A protein surface that mixes exposed aliphatic side chains with charged groups and backbone carbonyls poses a chemical problem. Covering the nonpolar parts releases water favorably, but each polar group buried along the way needs a new partner. The target here, a type 1 glutamine amidotransferase from Hydrogenophaga, offered such a surface.

Target sequence, possibly a single domain: AVLGGAWSANDDRPTLRQAEALILEADALGIPVIGHCLGGQLMARAFGGRVERLPKPEVGWWPITRTDSLAAREWLGEAEQATVYQWHQDNFVELPPGAELLASSSTCAHQAFALRQHLAMQFHIEITPAKIELWMEEPGHAYPVNVLLHRDSVQDPASMHAATQRHQSGSQAMADRIYRVWRSRWPG

Starting minibinder, 64 residues: GRRWRRVRARPLDGETREVEMPEPIVRQLKRTVEEDYDFKFLDDDDDDVVDLEIKKPRPGGRPR

Co-folded model of the target and the binder:
């Protein structure tokens, strides 16, 4: 997100279209793909869904609610809610045909979907406290203004620091689970 | 360890809001406002407070 984070999945850029082609190739070969944020949006586009900009950004540590499906429990765990790190305004607002919704948040109805062996997520399981500091301080983004304009979906810096301390270990545990499931799905 | 500033924002149709931001983020706010938003910084009486008026929000975004 920090490097190239100013790009939208819908931008007319060859590297984004090349990523979509690789996603389609992996699918044809039965290779499981995990996508986070932009990656998940590219997966949605590649498989026939649609990405659009939401009315307000979602930034910081926010709860997601898991659906009751077996796929959601397998990928995301048994807990019905988890707090995850967000940094986005675009979302896969229309899921690909055949995709199964796995989670939602109050700002963003489509937080994760499964399709065949693949998992797409809007949130960032790969986040660390160091990355959060870098992202907050990266020049050229609208975070400081959005803190002022979107109180209900953009977490201010003090709250974000406190929430990072509370939630980073749970986020890491979710990441460990997701990568374990992903590895188990490689063709054998 | 970083110096923190209180940022007081006066929106067009809501309540005045205060949030704390570290100094590097305040610098970004000032830079971003000049480029992408219809904000007006007000003079403040306190070195620890950044005071601004939101006149006409234009959501920040990546170039498209």
């Amino acid at each position: 997100a920090v490097l190239g984070g100013a790009w939208s999945a819908n931008d007319d850029r060859p590297t984004l279209r090349q990523a979509e082609a690789l996603i389609l190739e992996a699918d044809a070969l039965g290779i499981p793909v995990i996508g986070h944020c932009l990656g998940g949006q590219l997966m949605a586009r590649a498989f026939g869904g649609r990405v659009e900009r939401l009315p307000k950004p979602e930034v910081g540590w926010w709860p997601i609610t898991r659906t009751d499906s077996l796929a959601a429990r397998e990928w995301l765990g048994e807990a019905e809610q988890a707090t995850v790190y967000q940094w986005h305004q675009d979302n896969f607002v229309e899921l690909p045909p055949g995709a199964e919704l796995l989670a939602s948040s109050s700002t963003c109805a489509h937080q994760a979907f499964a399709l065949r062996q693949h998992l797409a997520m809007q949130f960032h399981i790969e986040i660390t406290p160091a990355k959060i500091e870098l992202w907050m301080e990266e020049p050229g983004h609208a975070y400081p203004v959005n803190v002022l304009l979107h109180r209900d979906s953009v977490q201010d810096p003090a709250s974000m620091h406190a929430a990072t301390q509370r939630h980073q270990s749970g986020s890491q545990a979710m990441a460990d689970r997701i990568y374990r499931v992903w590895r188990s799905r490689w063709p054998g | 360890g970083r110096r923190w500033r209180r940022v007081r924002a006066r929106p067009l149709d809501g309540e005045t809001r205060e949030v704390e931001m570290p100094e590097p983020i305040v610098r970004q706010l000032k830079r971003t406002v000049e480029e992408d938003y219809d904000f007006k910084f007000l003079d403040d009486d306190d070195d620890d407070v950044v005071d601004l008026e939101i006149k006409k929000p234009r959501p920040g975004g990546r170039p498209r």

All structures and binding effects described here were computed, and none was measured. Each design was made from, and compared with, the best so far, called the baseline.

Design 1, W4M/Q28R/Y37N, changed the binder's first strand, helix and third strand. The old residues had no assignable contacts, because the starting binder could not be placed reliably on the target. The variant was predicted to bind worse. It too lacked a reliable placement, leaving no structural explanation.

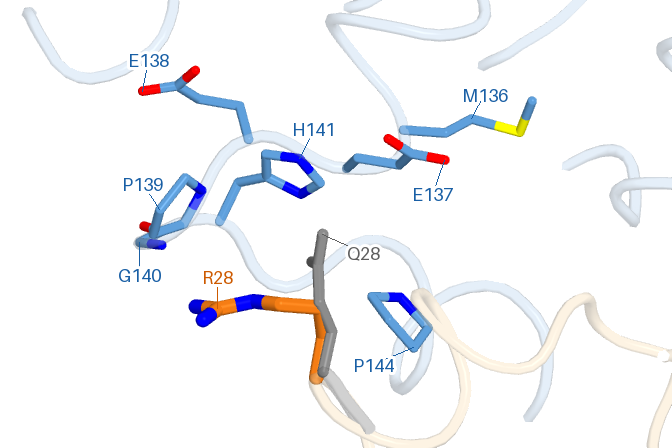
Q28R near target Glu137, Glu138 and Pro144, with the old side chain gray, the new one orange and target residues blue. Dashes in these pictures mark polar contacts in a single prediction; some don't hold up in repeat predictions, and the text doesn't count them.

Design 2, V19H/R62Y, put rings in place of the binder's second-strand Val19 and loop Arg62, neither with known partners. It came out behind in the prediction, and its position on the target remained uncertain.

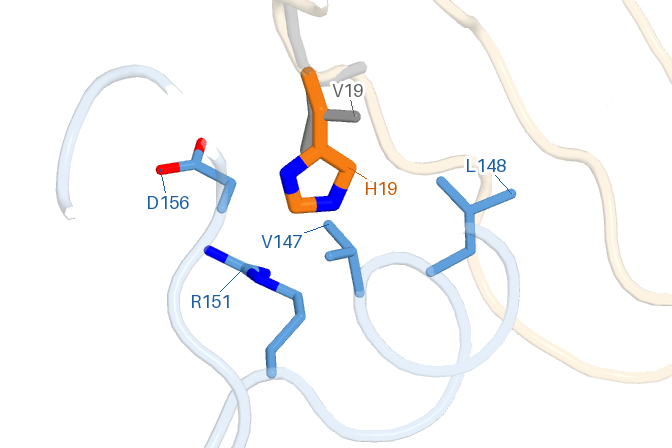
V19H beside target Val147, Leu148, Arg151 and Asp156.

Design 3, Q28R/L29W, enlarged two residues of the binder's helix whose contacts were likewise unknown. It was inferior by the score. The added charge and bulk produced no dependable binding mode.

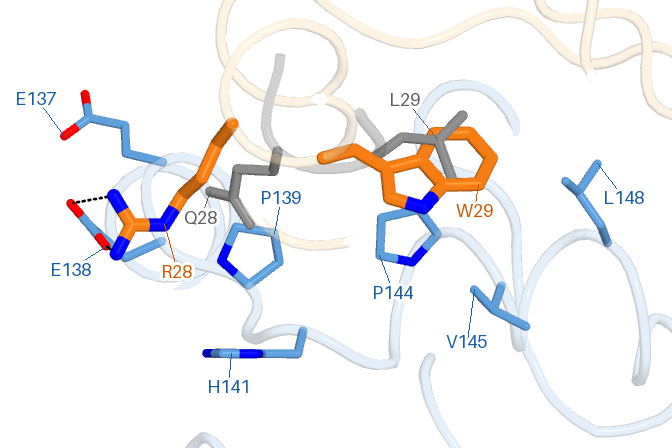
Q28R/L29W with target Glu137, Pro144, Val145 and Leu148.

Design 4, R2P, exchanged a flexible, charged loop residue of the still unplaced binder for rigid proline. The prediction was essentially unchanged, no clear complex emerged, and the starting sequence remained the baseline.

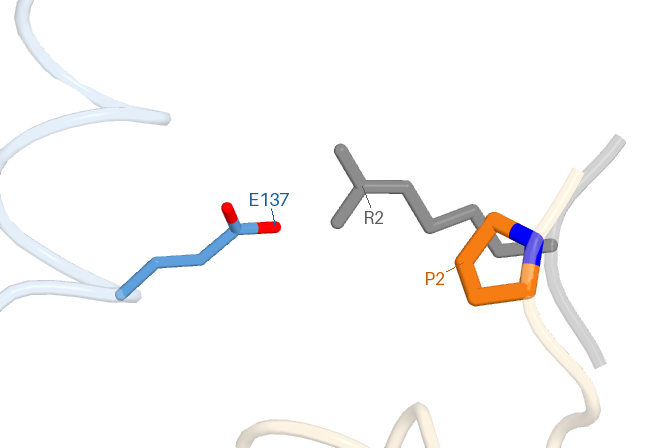
R2P near target Glu137.

Design 5, E20P/T32V, removed a carboxylate from the second strand and a hydroxyl from the helix, neither with an established contact. It was predicted to bind better and became the baseline. A defined interface appeared, with binder Val32 against target Val145 and binder Pro20 just grazing target Pro157. Valine resembles threonine in shape but has no hydroxyl to dehydrate, which plausibly suited a nonpolar neighbor, although neither substitution was tested alone.

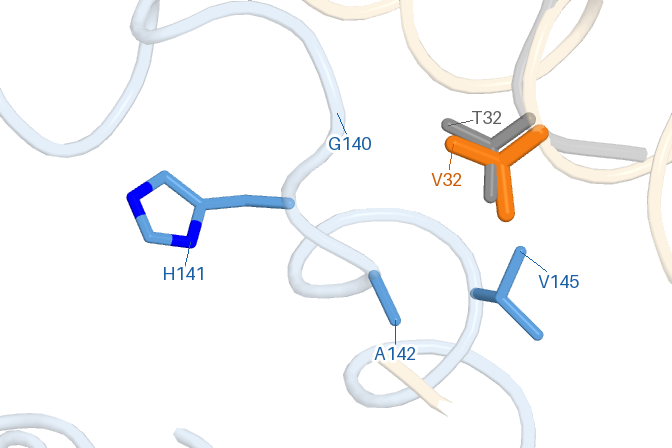
T32V with target Gly140, His141, Ala142 and Val145.

Design 6 was Q28R/Y37L. Binder Gln28 had hydrogen-bonded to the backbone of target Glu138 and rested on Pro144, while binder Tyr37 had met target Val145. The modelled interaction got far weaker, and the binder no longer settled in one place. Arginine may have fitted the backbone site poorly, or leucine may have failed to replace the ring's packing.

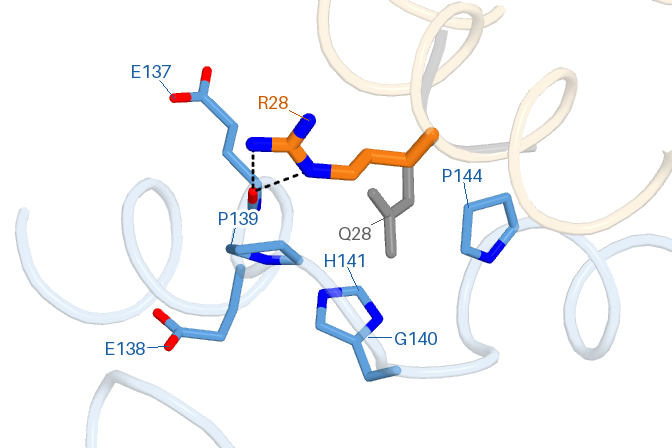
Q28R among target Glu137, Glu138, Pro139 and Pro144.

Design 7, D47P, altered a binder loop residue that had no lasting contact with the target. It came out ahead in the prediction and was kept. Pro47 also stayed off the target, so contacts did not explain the gain. Proline restricts backbone motion and may have steadied the loop.

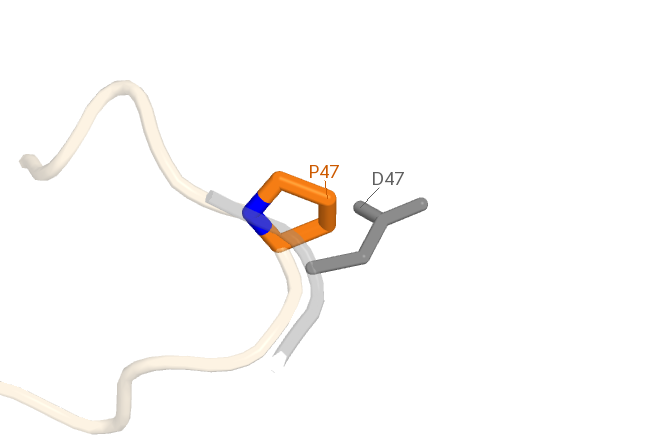
D47P, with no target residue close enough to draw.

Design 8 combined A9G/V19A/P20Q/L29I. Binder Ala9 and Val19, on the first two strands, and helix residue Leu29 had all touched target Leu148. Val19 had also reached target Val147 and Asp156, Leu29 target Pro144 and Val145, and Pro20, faintly, target Pro157. The design was predicted to bind far worse, and no reliable complex remained. Trimming or reshaping three side chains around one target leucine probably undid a shared hydrophobic cluster.

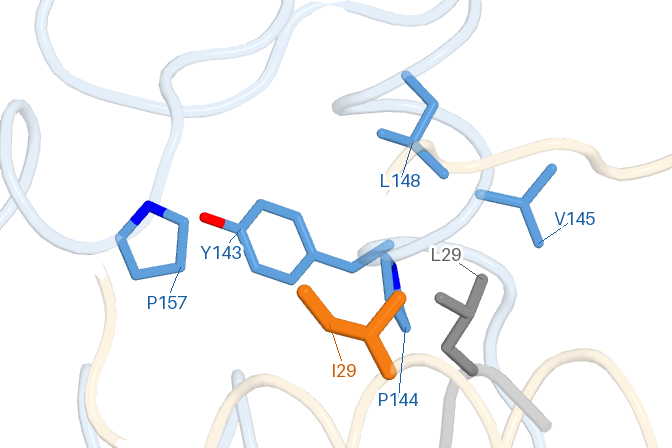
L29I, laid onto the earlier design's pose, near target Pro144, Val145 and Leu148.

Design 9, P11V/L52F, replaced first-strand Pro11, which had lain against target Leu149, and fourth-strand Leu52, which had no steady partner. The pair was predicted to be harmless but no real help, and was not adopted. Binder Val11 kept the Leu149 contact, Phe52 brushed target Leu148, and Met21 gained target Pro157, apparently adding too little to matter.

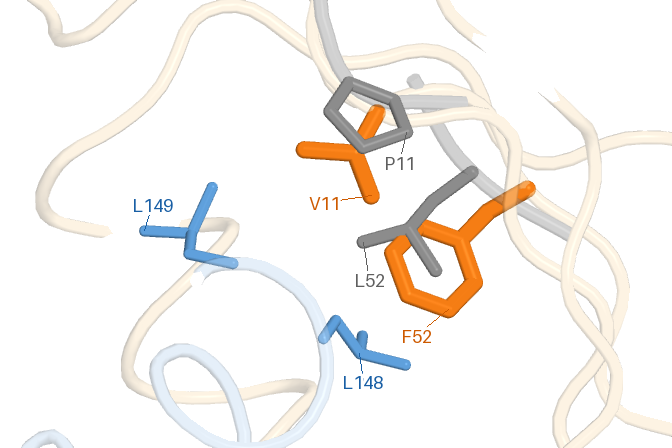
P11V/L52F beside target Leu148 and Leu149.

Design 10, R2P/P11V/F39Y/L52F, repeated that pair with two more substitutions. Binder Arg2 had formed salt bridges with target Glu133 and Glu137, whereas third-strand Phe39 had been outside the interface. The combination was superior by the score, and all four were carried forward. Binder Pro2 and Tyr39 made no steady contact, while Val11 met target Leu149 and Phe52 now sat against target Leu148. Binder Met21 traded target Pro144 for Pro157, and binder Pro24 and Ile25 lost target Glu137 and Pro157, respectively. Comparison with design 9 suggested that R2P, F39Y or both contributed, perhaps by shifting the packing. The salt bridges appeared dispensable.

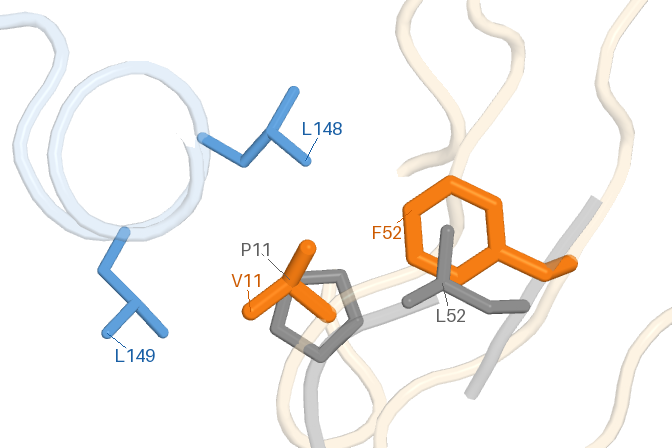
P11V/L52F with target Leu148 and Leu149.

Design 11, D38E/F41L/R58K, changed two third-strand residues and a loop residue, none in regular contact with the target. The modelled interaction got stronger, making this the baseline. The new side chains also stayed clear. Elsewhere, binder Arg64 gained target His141 and binder Phe52 left target Leu148, an exchange that did not clearly explain the result.

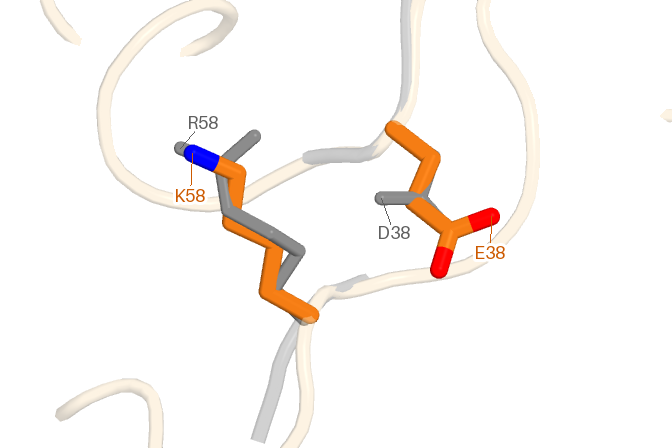
D38E/R58K, with no target residue near enough to show.

Design 12 was Q28I/L29N/Y37H. Binder Gln28 had hydrogen-bonded to the backbone of target Glu137 and Glu138. Leu29 had covered target Pro144, Val145 and Leu148, and Tyr37 target Val145 and Leu149. The design came out far behind in the prediction and could not be placed with confidence. Reversed polarity was a likely cause: an isoleucine side chain cannot hydrogen-bond, and asparagine is costly to bury among hydrocarbons.

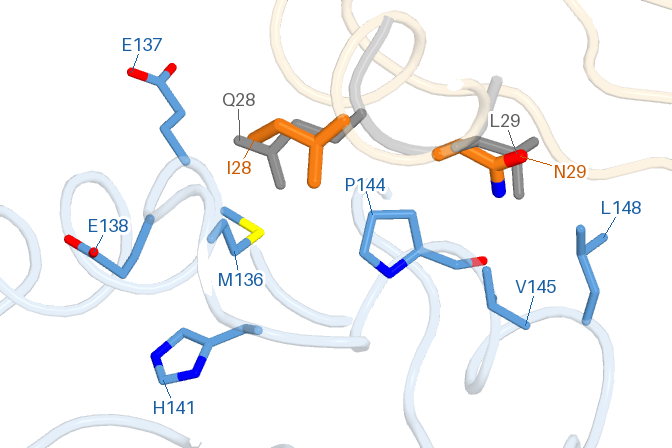
Q28I/L29N with target Glu137, Glu138, Pro144, Val145 and Leu148.

Design 13, K30F/D36N, removed two helix charges that had no stable target partners. It was predicted to be harmful. Neither new residue engaged the target. Binder Leu12 replaced Tyr37 on target Leu149, and binder Arg64 gave up target Gly140 and His141 for a backbone hydrogen bond to Ala142. The cost was probably indirect, perhaps through the helix itself.

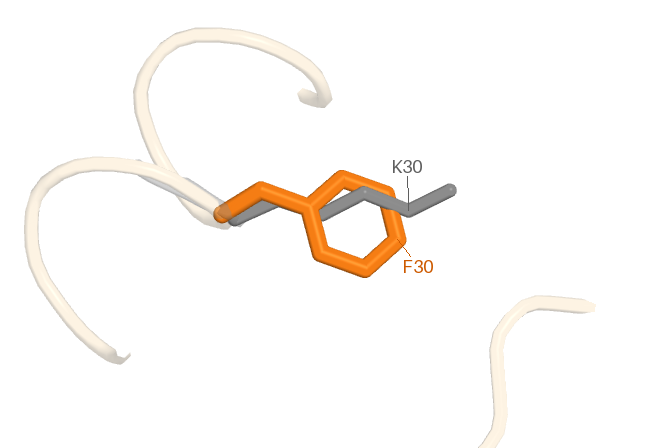
K30F, with no target residue within drawing range.

Design 14 was M21F/Q28E/L29I/R31N. Second-strand Met21 had touched target Val147, Leu148 and Pro157, helix residue Arg31 had skimmed target Pro139 and Gly140, and Gln28 and Leu29 had the contacts described for design 12. The variant was far inferior by the score. Binder Phe21 kept methionine's partners, but Ile29 lost target Val145, Asn31 held nothing, and Glu28 moved to target Pro139 and the Gly140 backbone. Binder Trp4, Ile25 and Arg64 also lost packing. A carboxylate near two target glutamates and isoleucine's different branching were both plausible liabilities.

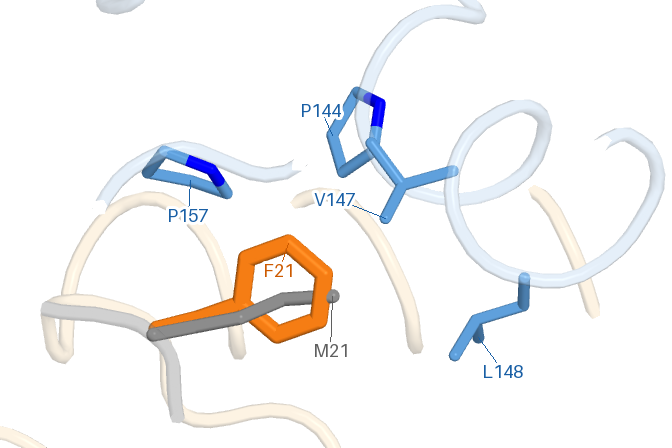
M21F among target Pro144, Val147, Leu148 and Pro157.

Design 15, Q28N/D51N/K56A, shortened the amide that had bonded to the backbone of target Glu137 and Glu138, and neutralized two fourth-strand residues outside the interface. It was predicted to be helpful and became the baseline. Binder Asn28 kept the Glu137 hydrogen bond and leaned on target Pro139, while Asn51 and Ala56 remained uninvolved. Binder Leu12 again displaced Tyr37 from target Leu149, so that swap accompanied both a gain and a loss. The shorter amide may have fitted better, though the charge changes could also have contributed.

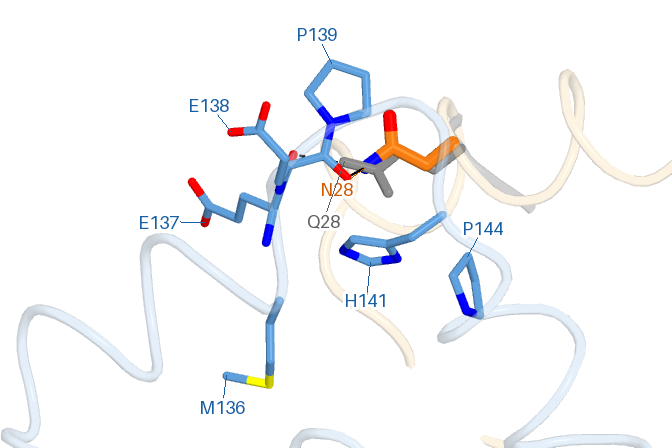
Q28N near target Glu137, Glu138 and Pro139.

Design 16, N28K/L29F/V33L, enlarged three helix residues. Asn28 had engaged target Glu137 and Pro139, Leu29 target Pro144, Val145 and Leu148, and Val33, only marginally, target Val145. The modelled interaction got much weaker. Yet binder Lys28 bonded to the backbone of target Glu137 and Glu138, Phe29 kept leucine's partners, Leu33 met target Val145, and binder Glu15 gained a salt bridge to target Arg151. Meanwhile, binder Val7, Ala9 and Met21 all lost target Leu148. The bulkier helix may have pried these strand residues away, at a cost the new contacts could not repay.

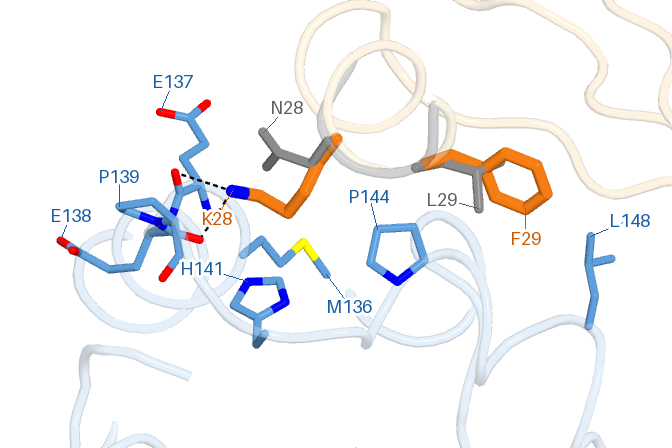
N28K/L29F with target Glu137, Glu138, Pro144 and Leu148.

Design 17 was R17K/P24G/V32Y. Second-strand Arg17 had hydrogen-bonded to the backbone of target Leu148 while lying against the like-charged Arg151. In the helix, Pro24 had touched target Glu137, and Val32 target Val145. The design was predicted to bind much worse. Binder Lys17 lost the hydrogen bond but stayed near the positive charge, Gly24 scarcely reached Glu137, and Tyr32 spread over target Gly140, His141, Ala142 and Val145. The lost bond, a more flexible helix or tyrosine's bulk could each have been responsible.

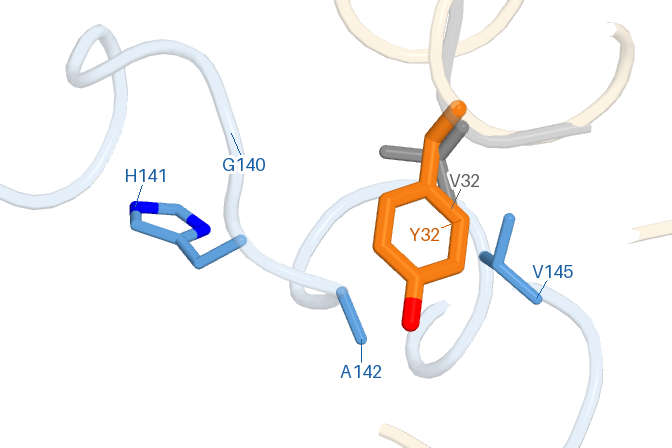
V32Y beside target Gly140, His141, Ala142 and Val145.

The best overall was design 15, predicted to bind far better than the start, with a confidently modelled interface. It carried R2P/P11V/E20P/Q28N/T32V/D38E/F39Y/F41L/D47P/D51N/L52F/K56A/R58K.

Final sequence: GPRWRRVRARVLDGETREVPMPEPIVRNLKRVVEEDYEYKLLDDDDPDVVNFEIKAPKPGGRPR

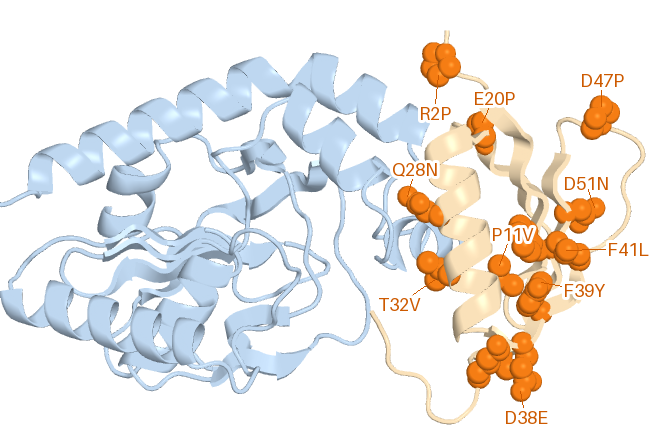
The whole final complex, with the target pale blue, the binder pale orange and side chains that differ from the start as orange spheres.

The predictions favored a closely fitted nonpolar face over the target's Pro144, Val145, Val147, Leu148, Leu149 and Pro157. Binder Val7, Ala9, Val19, Met21 and Leu29 surrounded target Leu148, while Val32 and Tyr37 covered target Val145. Binder Val11 and Leu12 met target Leu149, and Trp4, Pro22 and Ile25 met target Pro157. The hydrogen bonds went to the target's backbone, from binder Arg17, Asn28 and Arg64.

In the binder's helix, the predictions preferred a neutral amide at position 28, leucine at 29 and a compact nonpolar residue at 32. Away from the interface they favored proline at 47, the only gain traced to a single substitution. The combined substitutions argued, less directly, against charge or a purely nonpolar side chain at 28, against reshaping Leu29, and against trimming the strand residues around target Leu148 or adding helix bulk that displaced them.